Q: The target is the cell envelope integrity protein TolA from Rheinheimera pacifica: MIELVFSLLLAAPELEKKYEYCYKPNRCQMVNAVVYNTVLIRNQIQKFKPVLPAGLTCMVNLKLSPDGGITSISALNCDPQYSAMIIKGIVSASPFEMIPEAYSHVYDINLTISH

The starting binder is a nanobody, numbered sequentially along its chain: QVQLVESGGGLVQPGGSLRLSCAASGFTPGRYNESWVRQAPGEGFEWVSSINDDGKIKDGDSAKGRFTTSRDDAKNTLYLQMSNLQPEDTGVYYCATFYPGGGGGTAFSWGQGTQVTVSS

Predicted structure:
């Protein structure tokens, strides 16, 4: 309820539907489509993320199409030695599952990756 | 580009307290929907709490009665005051912020996380 009456960015009537997201067996939360899709994308990227040396940080911008494909990806403030490997990992995680009513809220993603 | 940086994590004994901070840069001035999310090893991301653009707070079950979310709009900083911490609260704590993407749509940013370890 409250999440769907927020600002213009997240206060859309079509986001009243709740999705069950289980972060571990038998521990679930009811979330709106935007949260659900965000977690799906982040979990998928984490499965394909390469192991990096400790202390490295990389910021990645990712833009998605409605079918979950990558339309652009760029690495910002990344050690050049590892940027290609990070991008390859995220590309390997595509396409992402997209919930149609969430698309306009999750298509432009900024991730900070560190180890 | 909006960058989020979490800090304030550390090692604490059961029953202890920590205050986490999430500093945001690159924002157009304004209020946004912001959340705390955590991940324990081997698990998915658990939503902890959110604060909307009008300042209303919604807590997940794990936060009720123990954690307090607040925001300092002048500093563009989100806070999570955690009290009575238990080993089950161990994990990496992230902040996430949803904001205008500049092209009429919405974008979101997700920080690198700060480690909280609760151990005797």
């Amino acid at each position: 309820m409250i999440e769907l009456v927020f600002s213009l960015l997240l206060a859309a009537p079509e986001l009243e539907k709740k999705y069950e997201y289980c972060y571990k067996p038998n521990r679930c939360q009811m979330v709106n489509a935007v949260v659900y899709n965000t977690v799906l994308i982040r979990n998928q990227i984490q499965k394909f993320k390469p192991v990096l040396p400790a202390g490295l940080t990389c910021m990645v911008n990712l833009k998605l199409s409605p079918d979950g494909g990558i339309t652009s990806i760029s690495a910002l403030n990344c050690d050049p030695q590892y940027s290609a490997m990070i991008i390859k990992g995220i590309v390997s995680a595509s396409p992402f599952e997209m919930i149609p009513e969430a698309y306009s809220h999750v298509y432009d993603i900024n991730l900070t990756i560190s180890h | 580009q909006v960058q989020l940086v979490e800090s304030g994590g550390g090692l604490v004994q059961p029953g202890g307290s920590l205050r986490l901070s999430c500093a945001a840069s690159g924002f157009t001035p304004g209020r946004y929907n912001e959340s705390w999310v955590r991940q324990a090893p081997g698990e998915g991301f658990e939503w902890v709490s959110s604060i909307n653009d009008d300042g209303k707070i919604k807590d997940g079950d794990s936060a009720k009665g123990r954690f307090t979310t607040s925001r300092d709009d002048a500093k563009n900083t989100l806070y999570l005051q955690m009290s009575n911490l238990q080993p089950e609260d161990t994990g990496v704590y992230y902040c996430a912020t949803f904001y205008p993407g500049g092209g009429g749509g919405t974008a979101f940013s997700w920080g690198q996380g700060t480690q909280v370890t609760v151990s005797s």

A: All the structures and binding effects here come from computation, and none is measured.

Q: Would you be able to tell me whether Tyr32 to Met, Tyr99 to Arg and Phe108 to Tyr together damage the interface?

A: Yes, binding likely suffers badly. In the starting design, our first reference, Tyr32 in CDR1 has no stable contact. In CDR3, Tyr99 hydrogen bonds to target Asn110, while Phe108 rests against target Thr38, Val106 and Ile109 and pairs its backbone with target Asp108 and Asn110. The variant cannot be placed reliably, and no single mutation can be blamed.

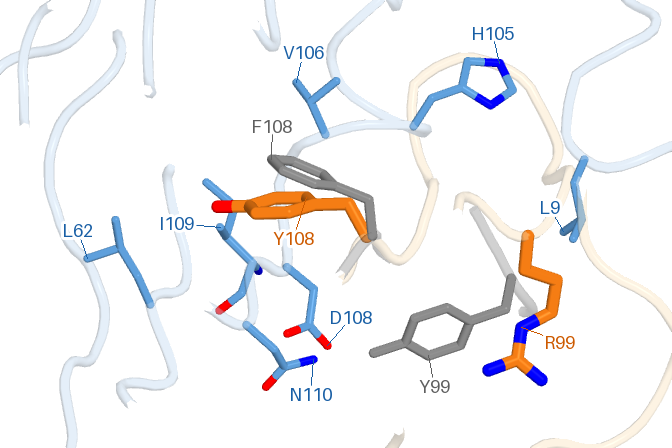
Phe108 to Tyr and Tyr99 to Arg are overlaid on the earlier pose, with old side chains gray, new ones orange and target residues, including Val106, Ile109 and Asn110, blue. Here and below, any dashes link polar atoms that lie close in one sampled model; the description keeps to bonds found in a majority of the models.

Q: If we make Phe108 to Leu alone, do we lose affinity?

A: Yes, predicted affinity falls steeply. Leucine replaces the flat ring lying against target Thr38, Val106 and Ile109 with a smaller, branched group, and no dependable pose emerges. Hydrophobic character alone seems insufficient here.

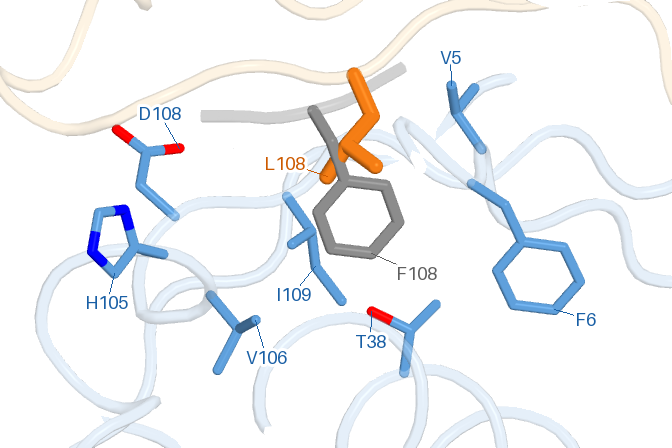
Phe108 to Leu is shown with target Thr38, Val106 and Ile109.

Q: Is the combination of Tyr32 to Leu, Thr106 to Val and Ser109 to Asp expected to increase affinity?

A: No; a large decrease is expected. Thr106 in CDR3 makes a backbone hydrogen bond with target Ser104 and both hydrogen bonds to and packs against target His105. Ser109 only grazes target Asn110, and Tyr32 has no steady partner. Losing the threonine hydroxyl could matter, but the variant's placement is uncertain and the mutations cannot be separated.

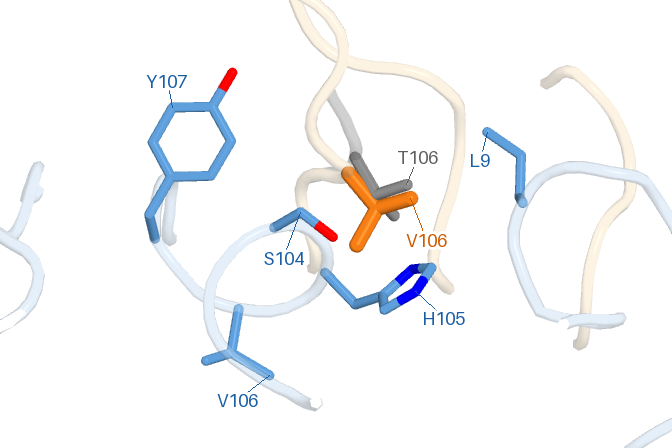
Thr106 to Val is overlaid on the earlier pose beside target Ser104 and His105.

Q: Can you tell me whether Asn52 to Phe improves or worsens binding?

A: It worsens predicted binding greatly. Asn52 in CDR2 has no lasting contact with the target, yet with phenylalanine there the complex has no reliable arrangement. The contacts don't explain this loss.

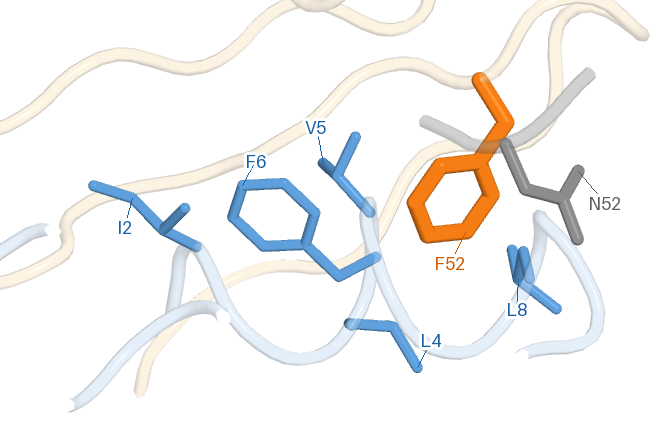
Asn52 to Phe is shown with target Leu4, Val5 and Phe6.

Q: What's Phe108 to Met likely to do to binding?

A: Likely diminish it, though less severely than leucine. Methionine is hydrophobic and flexible, but gives no trustworthy pose in place of the ring's packing against target Thr38, Val106 and Ile109. The reference is still the starting design.

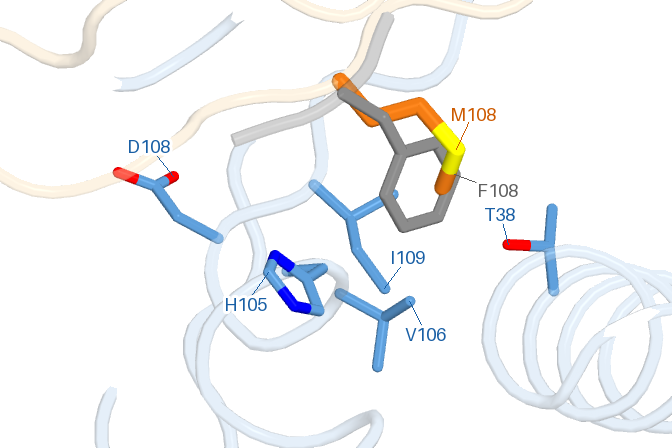
Phe108 to Met is shown with target Thr38, Val106 and Ile109.

Q: Does Asn33 to Phe damage the interface?

A: No, it likely benefits binding. Asn33 in CDR1 lies against target Leu10, whereas phenylalanine reaches the helical target residues Leu15 and Val35. A ring plausibly suits those nonpolar side chains better than an amide does. The binder shifts, with Gln3 leaving target Met59 and Trp110 leaving target Thr38. This variant becomes the reference.

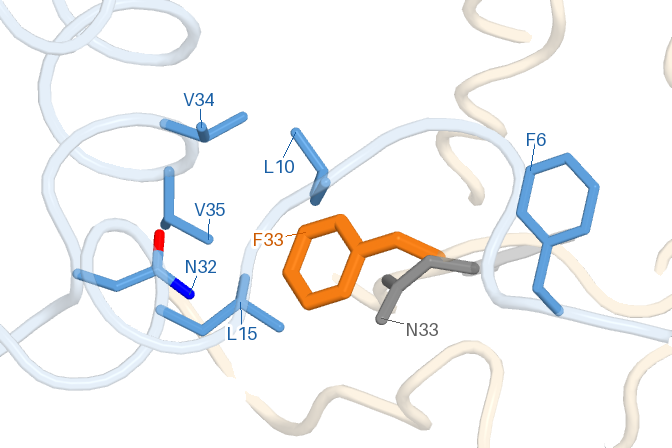
Asn33 to Phe is shown with target Leu10, Leu15 and Val35.

Q: If we now make Ser50 to Trp, do we lose affinity?

A: No, we are predicted to gain it. Ser50 in CDR2 just brushes target Val35, while tryptophan packs against target Val5. The pose moves again: binder Gln3 regains target Met59, Trp47 takes over target Val39 from Phe45, and Ser62 hydrogen bonds to target Arg27, although Phe33 leaves target Leu15 and Val35. The gain may owe as much to this rearrangement as to the new ring. Trp50 joins Phe33 in the reference.

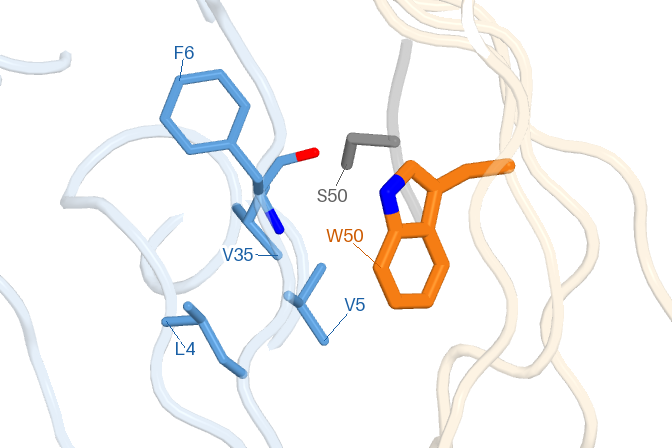
Ser50 to Trp is shown with target Val5, Phe6 and Val35.

Q: Are Phe33 to Asn, Trp50 to Ser and Gly102 to Pro together expected to increase affinity?

A: No; a sharp decrease is expected. This removes the rings that now lie against target Ser7 and Val5, respectively, and stiffens CDR3 at a glycine with no steady contact. No reliable pose results. The variant amounts to the starting design plus a proline, so the comparison mixes two reversions with a backbone constraint.

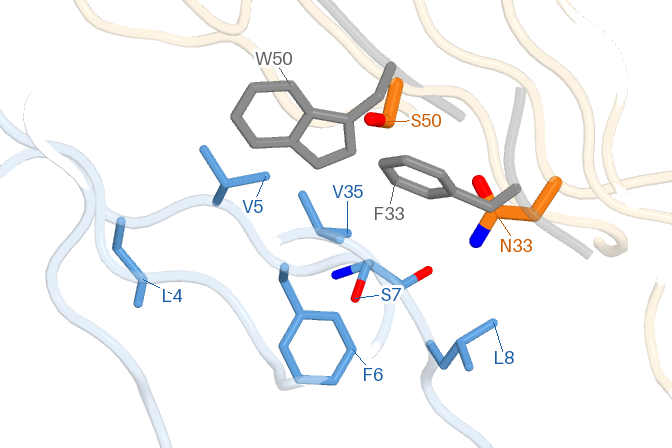
Phe33 to Asn and Trp50 to Ser are overlaid on the earlier pose near target Val5, Phe6 and Ser7.

Q: Does Phe98 to Gln improve or worsen binding?

A: It worsens it considerably, by prediction. Phe98 in CDR3 sits against Val34 and Thr38 on a target helix. A flexible, polar glutamine probably covers that surface poorly, and the variant cannot be positioned with confidence.

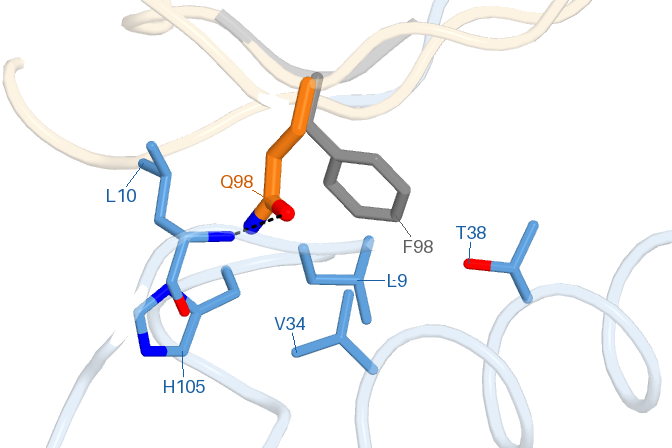
Phe98 to Gln is shown with target Val34 and Thr38.

Q: What's Phe98 to Tyr likely to do?

A: Likely diminish binding a great deal. Tyrosine keeps the packing against target Val34 and Thr38 and even adds a hydrogen bond to Thr38, but the pose shifts. Those contacts don't account for the loss. Taken with glutamine, it suggests that this site accommodates added polar groups poorly, so Phe98 stays.

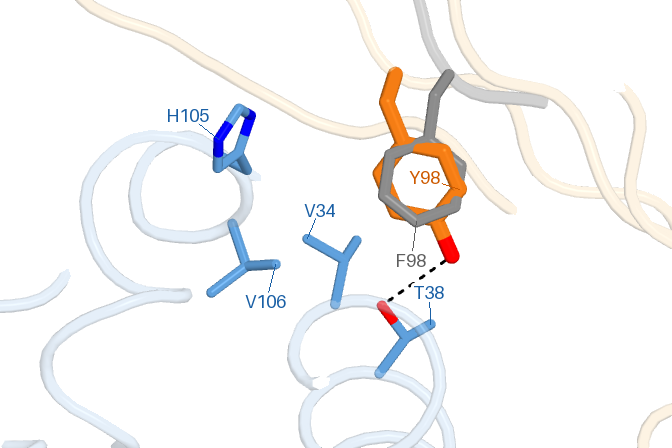
Phe98 to Tyr is shown with target Val34 and Thr38.

Q: Would Asn52 to Arg, Phe108 to His and Ser109 to Arg together damage the interface?

A: Yes, binding likely suffers severely. In the reference, Asn52 skims target Phe6 and Ser109 skims target Asn110, while Phe108 touches target Thr38 and keeps its backbone pairing. The variant adds two long, positive side chains and a smaller, polar ring, and has no dependable pose. Which change matters most is unresolved.

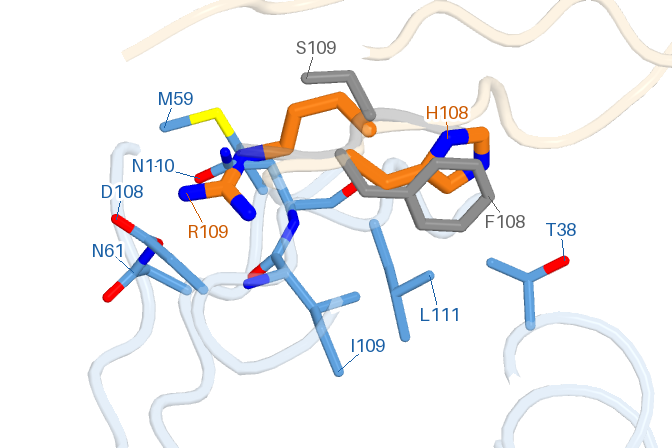
Phe108 to His and Ser109 to Arg are overlaid on the earlier pose near target Thr38, Asp108 and Asn110.

Q: If we make Gly104 to Ser, Ala107 to Gly and Phe108 to Asp, do we lose affinity?

A: No, predicted affinity rises. The binder's new Asp108 trades the ring's packing on target Thr38 for a salt bridge with target Arg42, keeping the backbone hydrogen bonds to the target's own Asp108 and Asn110. Binder Ser104 lightly touches target Lys63 and Asp108, where glycine had no steady contact. Binder Gly107 merely grazes target His105 and Asp108, giving up alanine's packing on the latter.

Elsewhere, binder Phe45 gains target Gln46 and Trp110 regains target Thr38, while losses include the hydrogen bond from Tyr99 to target Asn110. Charge pairing with the arginine is a plausible benefit that the other replacements at 108 could not offer, but no variant isolates it. All three mutations enter the reference.

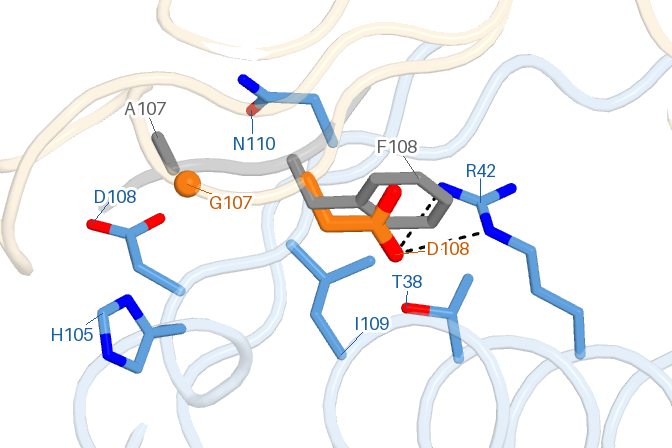
Phe108 to Asp and Ala107 to Gly are shown with target Thr38, Arg42, Asp108 and Asn110.

Q: Is Tyr99 to Asn expected to increase affinity?

A: No; essentially no change is expected. Tyr99 now has no stable partner, so there is probably little to lose. Asparagine only brushes target His105, and a new contact between binder Asp53 and target Leu8 brings no evident benefit. The reference keeps tyrosine.

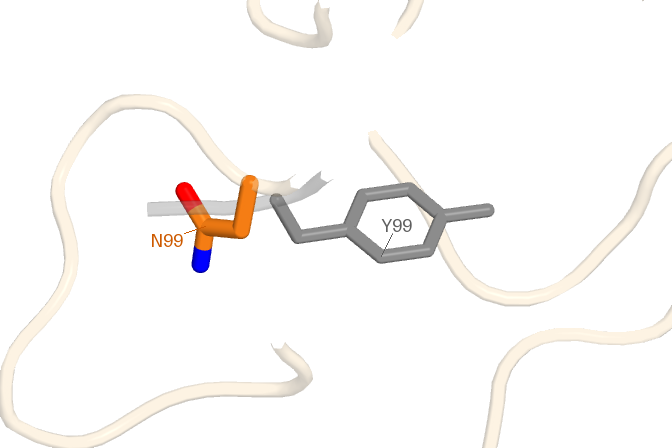
Tyr99 to Asn is shown with no target residue close enough to draw.

Q: Can you tell me whether Tyr32 to Met alone improves or worsens binding?

A: Neither; it looks neutral in the prediction. Neither side chain engages the target steadily in this pose, although neighbouring Phe33 loses a contact with target Phe6. Tyr32 is retained.

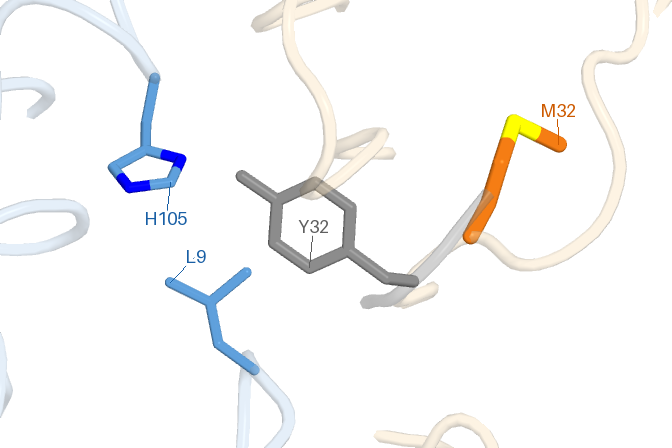
Tyr32 to Met is shown with target Leu9 and His105.

Q: What's Trp50 to Ser on its own likely to do to binding?

A: Likely enhance it. Tryptophan's packing against target Val5 and Phe6 gives way to a faint touch on target Val35, and the binder shifts. Phe33 exchanges target Phe6 for Leu15, and Tyr32 now hydrogen bonds to target Glu14 and rests against target His105. Binder Gln3 leaves target Met59, and Trp47 leaves target Val5.

Tryptophan was favored before the CDR3 changes and serine is favored after them, which suggests that the preferred size here depends on how the rest of the binder sits. This variant becomes the reference.

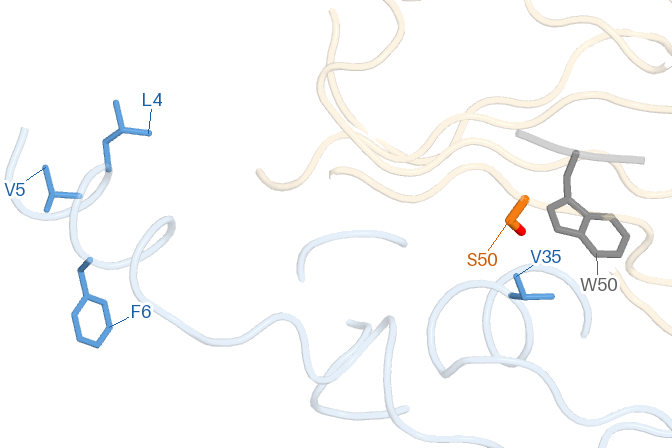
Trp50 to Ser is shown with target Val5, Phe6 and Val35.

Q: Does Gly103 to Leu damage the interface?

A: No, binding likely holds about level. Gly103 in CDR3 scarcely meets target Asp108, and leucine finds no steady partner, so its nonpolar surface apparently goes unused. The reference is unchanged.

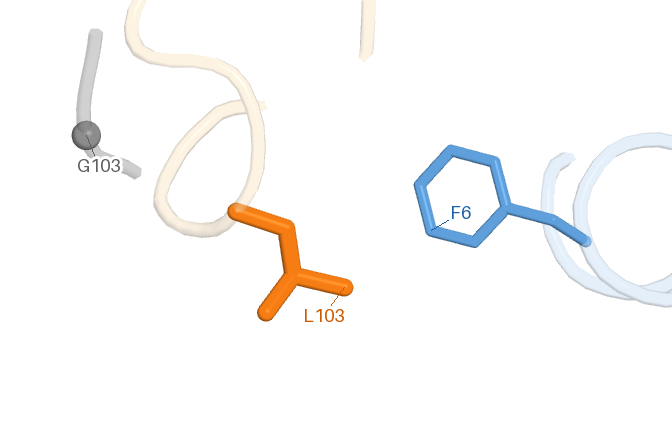
Gly103 to Leu is shown near target Phe6, with the old binder overlaid on the new pose.

Q: If we make Asp53 to Val, do we lose affinity?

A: No, predicted affinity is kept at about the same level. Neither residue at this CDR2 position holds a contact with the target, which may be why removing the charge matters little. Binder Trp110 picks up packing on target Thr38 without a clear gain, and the mutation is not carried forward.

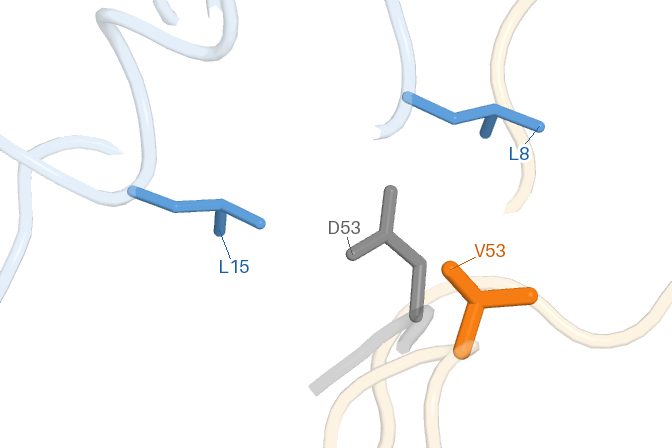
Asp53 to Val is shown with target Leu8 and Leu15.

Q: Which design comes out best overall?

A: The one carrying Asn33 to Phe, Gly104 to Ser, Ala107 to Gly and Phe108 to Asp, with position 50 back at serine. It is predicted to bind far better than the start, with a confidently modelled interface.

Its sequence is: QVQLVESGGGLVQPGGSLRLSCAASGFTPGRYFESWVRQAPGEGFEWVSSINDDGKIKDGDSAKGRFTTSRDDAKNTLYLQMSNLQPEDTGVYYCATFYPGGGSGTGDSWGQGTQVTVSS

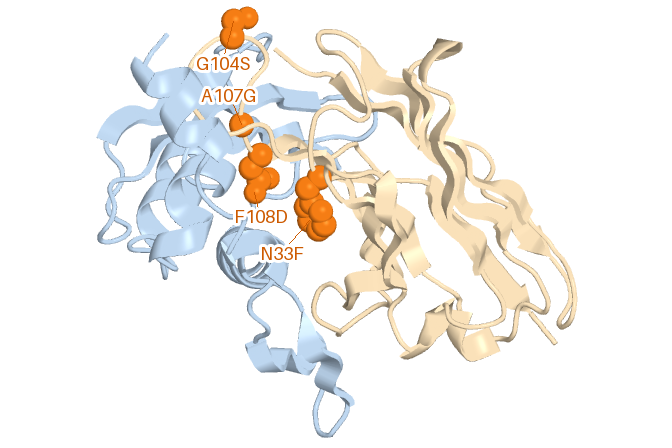
The final complex is shown with the target pale blue, the binder pale orange and side chains that differ from the start as orange spheres.

Q: What does this target want from a binder?

A: The predictions favor nonpolar rings against its helices: binder Phe33 on target Leu15, Val34 and Val35, and binder Phe98 on target Val34 and Thr38. Tyr32 adds hydrogen bonds to target Glu14 and His105 in the final pose. In CDR3, they favor an acidic residue at 108, introduced together with Ser104 and Gly107, that pairs with target Arg42 while its backbone bonds to the target strand at Asp108 and Asn110.

The framework also carries much of the modelled interface, though it is never varied here. Binder Phe45 and Trp110 pack against target Val39 and Arg42, Trp47 covers target Val31 and Val35, Glu43 forms a salt bridge with target Lys24, and Gly44 and Glu46 hydrogen bond to target Tyr23.

The predictions argue against glutamine or tyrosine at binder position 98, leucine or methionine at 108, and phenylalanine at 52. The substitutions tried singly at 53, 99 and 103 offer little. At 50, bulk helps in one setting, but with the final CDR3 the predictions favor a small serine.